The target was a four helix bundle protein from the Bacteroidota/Chlorobiota group.

Target sequence: MDKYEMQKRLMNLVIAVIRLTKGFPISQESKVIAYQIIKSATSTAANYRAACRAKSARDFIAKMGIVEEEADETELWLELVKAINLAREEEVGPLLKEVSEIIAITVASIKTSRKTLR

Starting minibinder: MEEKLKELLQNNPVLAGFLEIAKFVYENGDESERDIMAEQLFLEFAYVAKKTGDFTIDEAKELSDIYISSLR

A model of the two together, with the target as the first chain:
């Protein structure tokens, strides 16, 4: 995975998440979930870009750990969106798949970088 | 204030990442999407202000507004 391709995927995820929340019904739970999912998706993307600027393998691993945490949280919010029907399956399903792939890539990157510290 | 923004970005690569994402949303989104991202950007500056104590919430608003204005 090219780091620039990953950066672009995460940028597109952020826009897609924002667009998803625009379709939520007007309610307090919609406001809470919209805020949380946009924050976690944006944090995923921002921390990945910071990881690409890391000065050491330890710095990279630390920042990628935050990417994993924020991506996990984004997945949690998308699962909740689906579970309480804030958006249609056709809208949520592709985002869940993309986030799952991002998590897998992030975990693999951390494992690879940890080998350079041994 | 622009100098302060530059110093913050040098010292906070995560914040720099947030600014890059905001730029992308401003270039590719509609006005409502830009408004949503502007709010998130202010909240991130406010979080940094609270975490570091290096500037106030009022200054966080000024810094985020300066950056948003630069995206026009």
């Amino acid at each position: 995975m090219d780091k620039y391709e990953m950066q672009k995927r995460l940028m597109n995820l952020v826009i897609a998440v924002i667009r998803l929340t625009k379709g939520f019904p007007i309610s307090q739970e919609s406001k809470v979930i919209a805020y949380q999912i946009i924050k976690s998706a944006t944090s995923t993307a921002a921390n990945y870009r910071a990881a690409c600027r890391a000065k050491s393998a330890r710095d990279f691993i630390a920042k990628m750990g935050i990417v994993e945490e924020e991506a996990d949280e984004t997945e949690l919010w998308l699962e909740l969106v689906k579970a309480i029907n804030l958006a249609r399956e056709e809208e949520v399903g592709p985002l869940l798949k993309e986030v799952s792939e991002i998590i897998a890539i992030t975990v693999a990157s951390i494992k690879t970088s940890r080998k350079t510290l041994r | 204030m622009e100098e302060k923004l530059k110093e913050l970005l040098q010292n906070n690569p995560v914040l720099a990442g947030f600014l890059e994402i905001a730029k992308f949303v401003y270039e590719n989104g509609d006005e409502s999407e830009r408004d949503i991202m502007a709010e998130q950007l202010f909240l991130e500056f406010a979080y940094v202000a609270k975490k570091t104590g290096d500037f106030t919430i009022d200054e966080a608003k000024e810094l985020s507004d300066i950056y948003i204005s630069s995206l026009r």

All structures and binding effects described here came from computation, and none was measured.

F18L/E33V gave a large predicted loss relative to the starting design, which remained the parent. The binder's F18 had rested on target T42, S43 and A46, whereas leucine only grazed T42 and A46. Binder E33 had formed salt bridges with target R19 and K22, and valine kept just the packing on target I18. Both lost aromatic surface and lost charge pairing may have contributed.

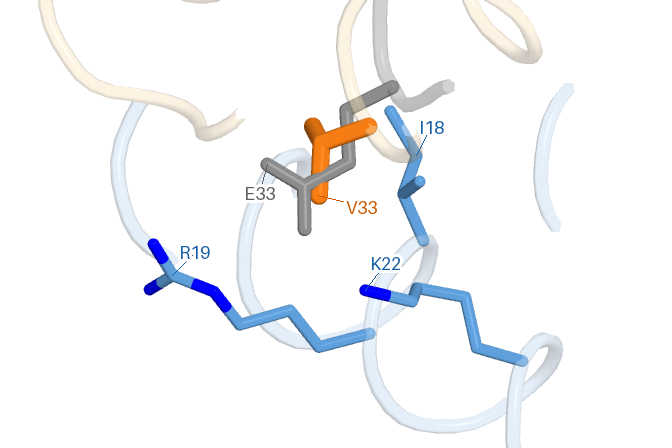
E33V beside target I18, R19 and K22, with the old side chain in gray, the new one in orange and target residues in blue. Only one of the repeated predictions is pictured each time, with dashes for its possible hydrogen bonds; the text goes by what most predictions agree on, which may be fewer bonds.

With F24E/D30E/M37F, the modelled interface deteriorated sharply. The binder's F24 had covered target M11 and I15, but glutamate reached only M11 and put a charge against a nonpolar patch, a likely cost. Binder E30 preserved the salt bridge to target K22, and F37 packed on target T42, which methionine had only brushed.

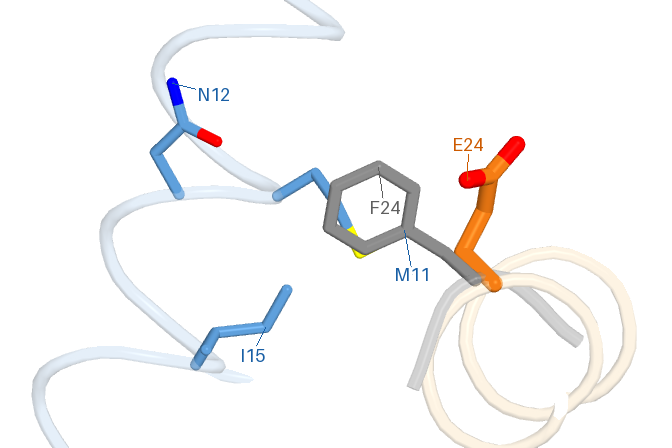
F24E with target M11, N12 and I15.

S32N/E33A was predicted to be harmful. Asparagine lost the hydrogen bond from binder S32 to target K22, while alanine gave up the salt bridges to target R19 and K22 and retained only I18. Packing shifted along the binder's second helix too, but the lost polar contacts were the simpler explanation.

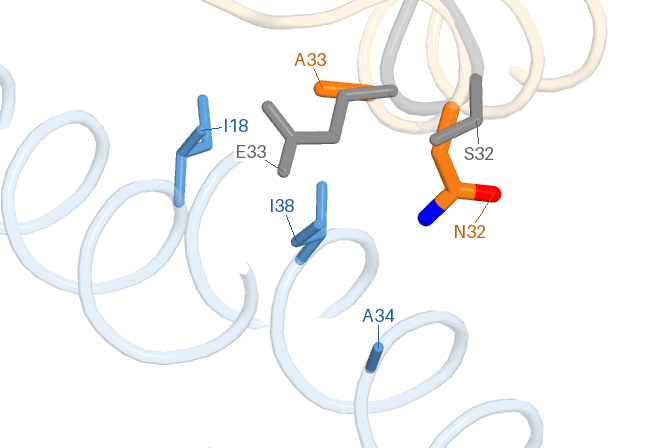
E33A and S32N with target I18, A34 and I38, the old binder laid onto the new pose.

V14F/E20H was expected to hurt. Phenylalanine extended the binder's contact from target N47 to S43 and A46, although binder F18 then lost S43. Histidine still lay against target R49 but lacked the salt bridges that E20 had made to R49 and R53. The added packing may not have made up for removing an acid beside these arginines.

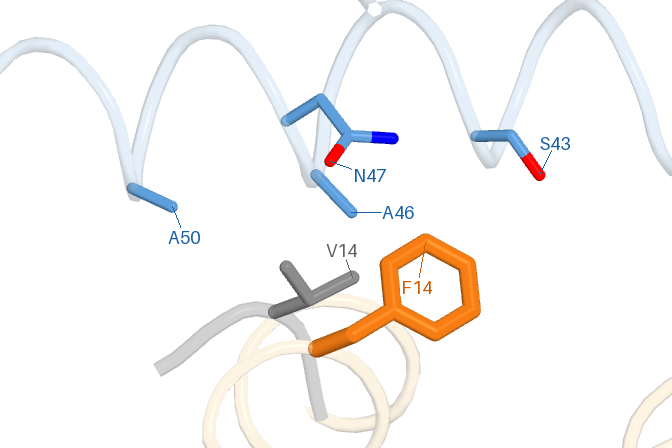
V14F with target S43, A46, N47 and A50.

F24V/Q40N produced a predicted loss. The short valine touched target M11 but no longer I15, while binder N40 packed on target Y35 and I38 much as glutamine had. This pointed to the missing ring at binder position 24, though neither mutation was tested alone.

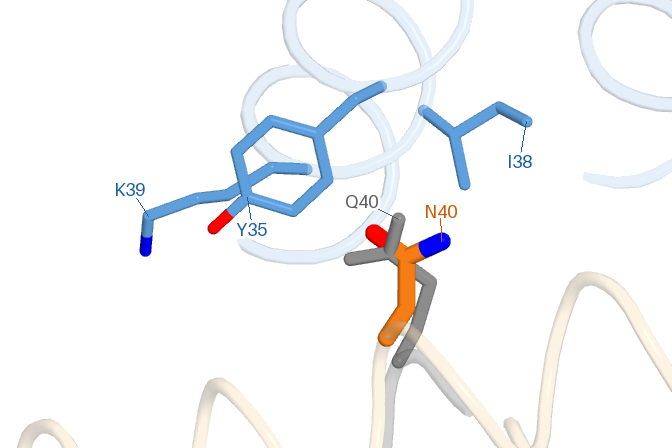
Q40N with target Y35, I38 and K39.

V14N/Q40G was predicted to be very harmful. The binder's N14 scarcely reached target N47, and glycine left almost nothing of Q40's packing on target Y35 and I38. Binder F18 and E20 also lost packing contacts. Glycine tends to destabilize helices, which may have added to the cost.

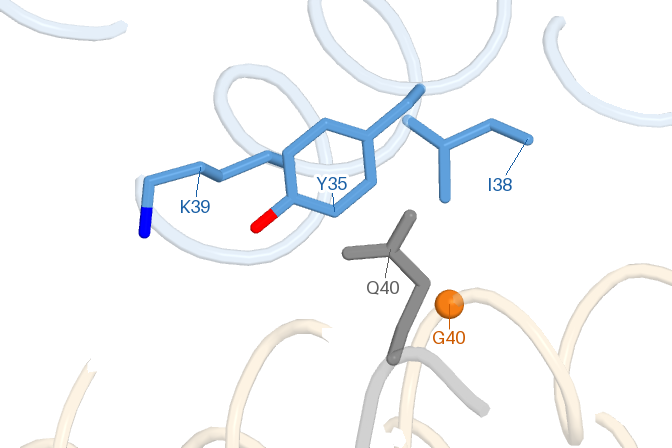
Q40G with target Y35, I38 and K39.

The modelled interface deteriorated greatly with S32L/E33D. Leucine could not replace the hydrogen bond from binder S32 to target K22 and found no stable partner. Aspartate kept the salt bridge to K22 but lost target R19, suggesting that the longer glutamate spanned these basic residues more readily.

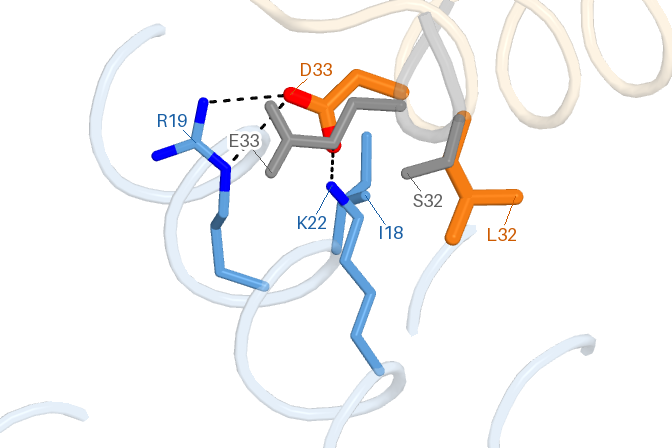
E33D and S32L with target I18, R19 and K22.

I21L/D30I brought a large predicted loss. The binder's I21 had sat among target M11, V14, T42 and A45, and D30 had paired with target K22. Isoleucine could not form that salt bridge, and leucine may have fitted the hollow differently, but the complex was too uncertainly placed to compare contacts.

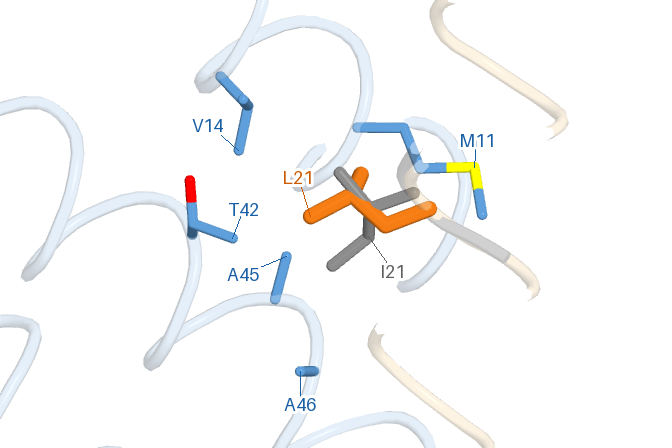
I21L with target M11, V14, T42, A45 and A46.

A16L/Q40F was predicted to be helpful and became the parent. Leucine packed on target R53, which alanine had hardly reached. Phenylalanine kept the contacts with target Y35 and I38 and added K39. Arginine and lysine have long nonpolar stems, so either mutation could have helped by covering them.

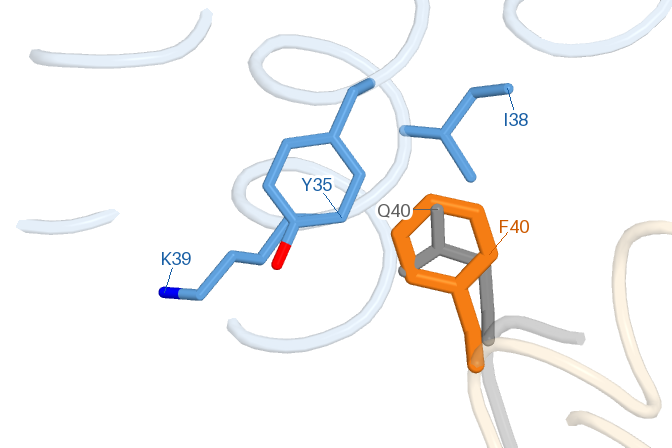
Q40F with target Y35, I38 and K39.

I21T/F24M was expected to hurt badly. The smaller, polar threonine made only glancing contacts where binder I21 had packed on target M11, V14 and A45. Methionine held target M11 but lost I15. Together they appeared to loosen the hydrophobic center of the interface.

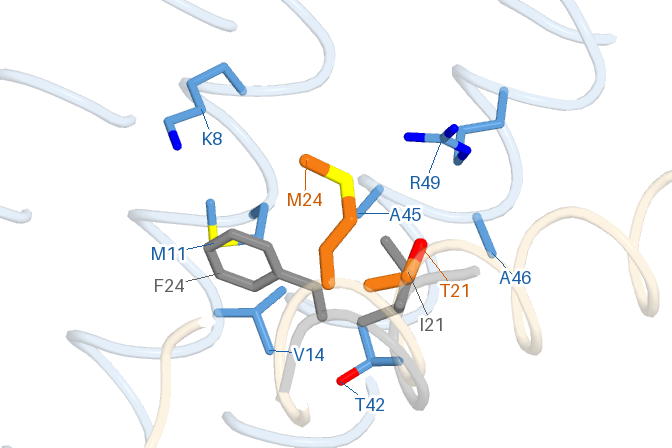
I21T and F24M with target K8, M11, V14, T42, A45, A46 and R49.

With P13S/F18Y, the modelled interface improved, and both mutations were carried forward. Serine retained proline's packing on target A50 and added hydrogen bonding to target R53, partly involving backbone atoms. Tyrosine covered target T42, S43 and A46 just as phenylalanine had, making binder S13 the more apparent source of the gain.

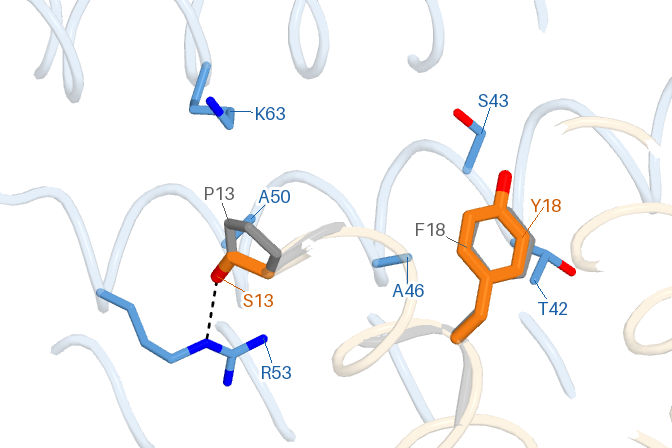
F18Y and P13S with target T42, S43, A46, A50, R53 and K63.

I21V/E33D/F40M led to a predicted loss. Valine kept target M11, V14, A45 and A46 but not T42, which isoleucine had reached in this parent. Aspartate retained the salt bridges to target R19 and K22 but lost glutamate's packing, including that on I18. Methionine touched the same residues as binder F40. Binder N28 also lost its backbone hydrogen bond to target R19, so no single cause stood out.

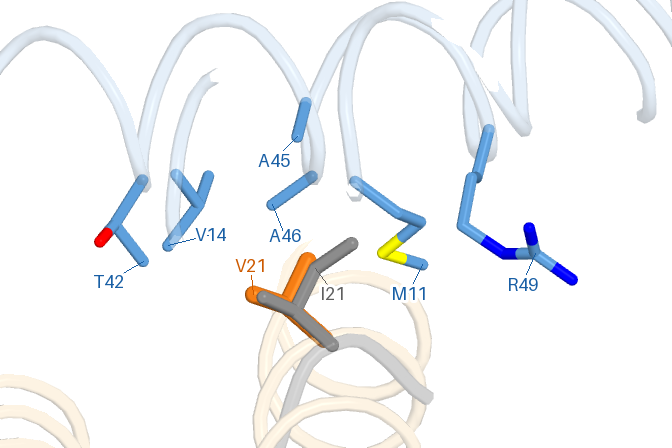
I21V with target M11, V14, T42, A45, A46 and R49.

I21V/F24Y/L43E yielded a predicted gain and became the parent. Valine again kept most of isoleucine's contacts, so it was evidently tolerable in this setting. Tyrosine preserved the ring over target M11 and I15 and added a hydrogen bond to target N12. Binder E43 packed on and hydrogen-bonded to target Y35, which leucine had only skimmed. The new polar contacts plausibly supplied the gain.

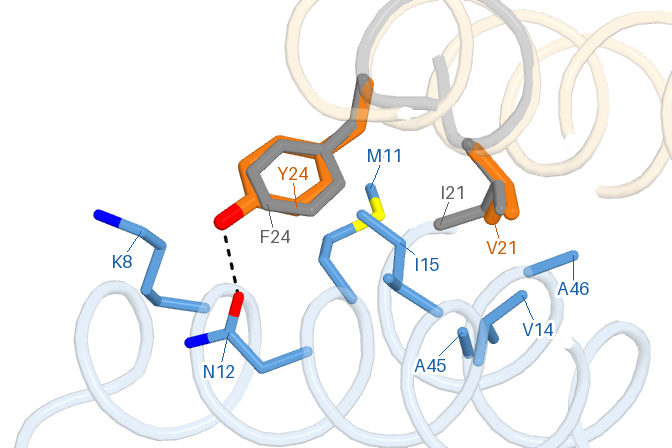
I21V and F24Y with target K8, M11, N12, V14, I15, A45 and A46.

D30E/E33K was predicted to be strongly harmful. The binder's E30 paired with target R19 as well as K22, but K33 lost the salt bridges to those residues and packed on target I18 and I38. Hydrogen bonds from binder N28 and S32 disappeared too. A positive charge near this basic patch was the probable problem, and the neighboring acid did not rescue it.

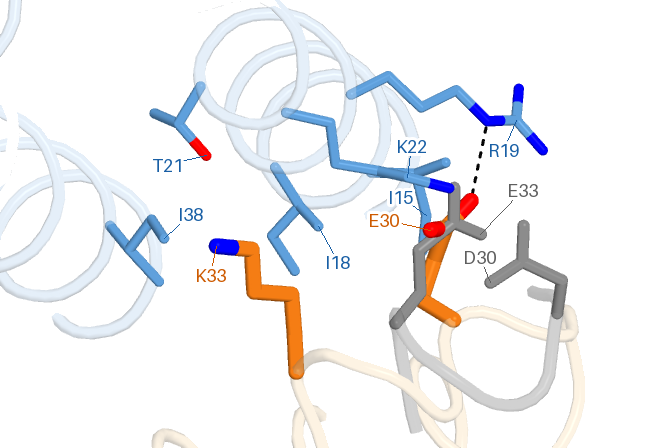
E33K and D30E with target I15, I18, R19, T21, K22 and I38.

Y18F/E43D was predicted to be harmless, with no clear benefit, and the parent was kept. Phenylalanine covered the same target T42, S43 and A46, suggesting that the hydroxyl mattered little. Aspartate lost the packing on target Y35 but maintained the hydrogen bond.

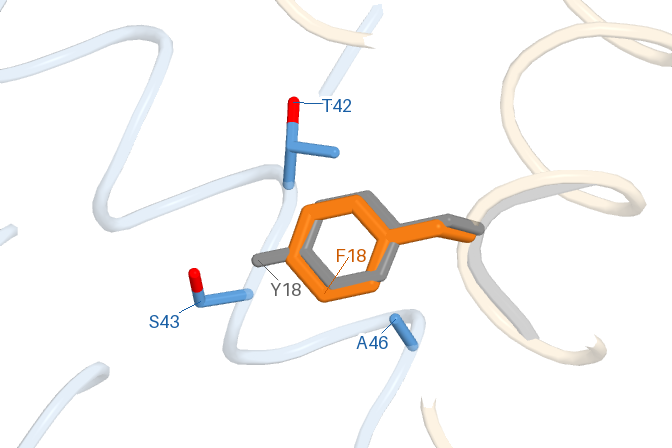
Y18F with target T42, S43 and A46.

Y18F/F40N left the modelled interface about as good as the parent's and was not adopted. The ring at binder position 18 again kept its contacts. Asparagine exchanged target Y35, I38 and K39 for T42, while binder I36 picked up I38 and binder V25 picked up target I18. This repacking may have compensated, and F40 appeared dispensable in this background.

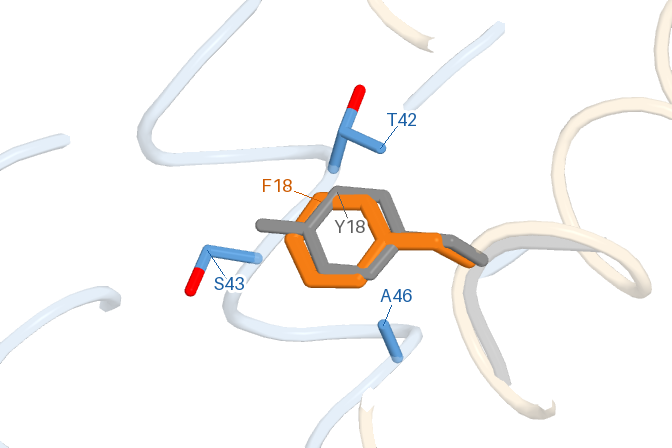
Y18F with target T42, S43 and A46.

L16D/Y18I/V21D resulted in a large predicted loss. It replaced the leucine lying on target R53, removed the ring over target T42, S43 and A46, and put an acid at the position facing target M11, V14, A45 and A46. Burying that charge would probably be costly, but no reliable binding pose emerged to confirm the cause.

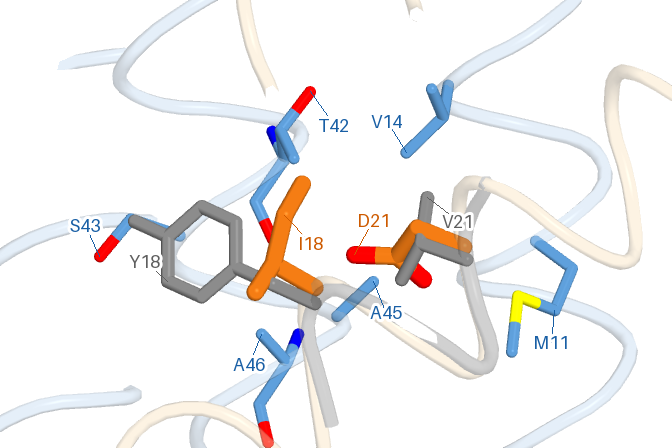
V21D and Y18I with target M11, V14, T42, S43, A45 and A46, the variant laid onto the earlier design's pose.

The best design overall carried P13S/A16L/F18Y/I21V/F24Y/Q40F/L43E. Its interface was modelled with confidence and represented a large predicted gain over the start.

Final sequence: MEEKLKELLQNNSVLLGYLEVAKYVYENGDESERDIMAEFLFEEFAYVAKKTGDFTIDEAKELSDIYISSLR

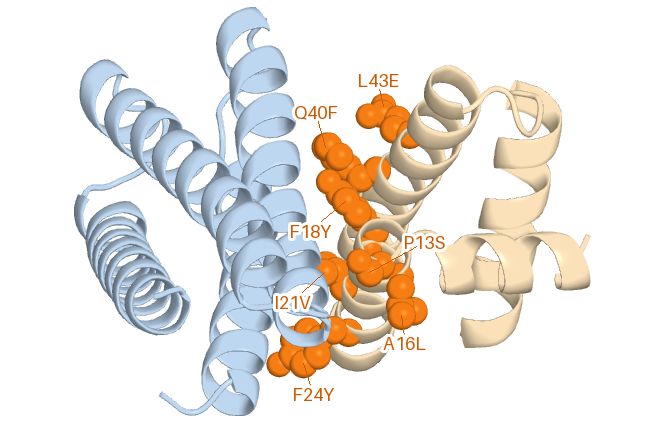
The whole final complex, with the target in pale blue, the binder in pale orange and side chains that differ from the start as orange spheres.

The predictions favored a hydrophobic center with polar contacts around it, although mutations always came in groups and individual roles remained inferences. The center called for isoleucine or valine at binder position 21, against target M11, V14, A45 and A46. It was flanked by aromatic rings at binder position 18, over target T42, S43 and A46, and at 24, over target M11 and I15, where tyrosine also reached N12.

The target's basic patches favored acids: binder E20 for R49 and R53, and binder D30 and E33 for R19 and K22, supported by S32. At the edges, the better designs had binder L16 on target R53, S13 on target A50, and an acid at 43 hydrogen-bonded to target Y35. Binder position 40 accepted phenylalanine or asparagine in the final background. The predictions argued against polar or charged residues at binder position 21, losing the ring at 18 or 24, glycine at 40, and removing the acid at 20 or 30. Every design that replaced binder E33, even with aspartate, was predicted to bind less well.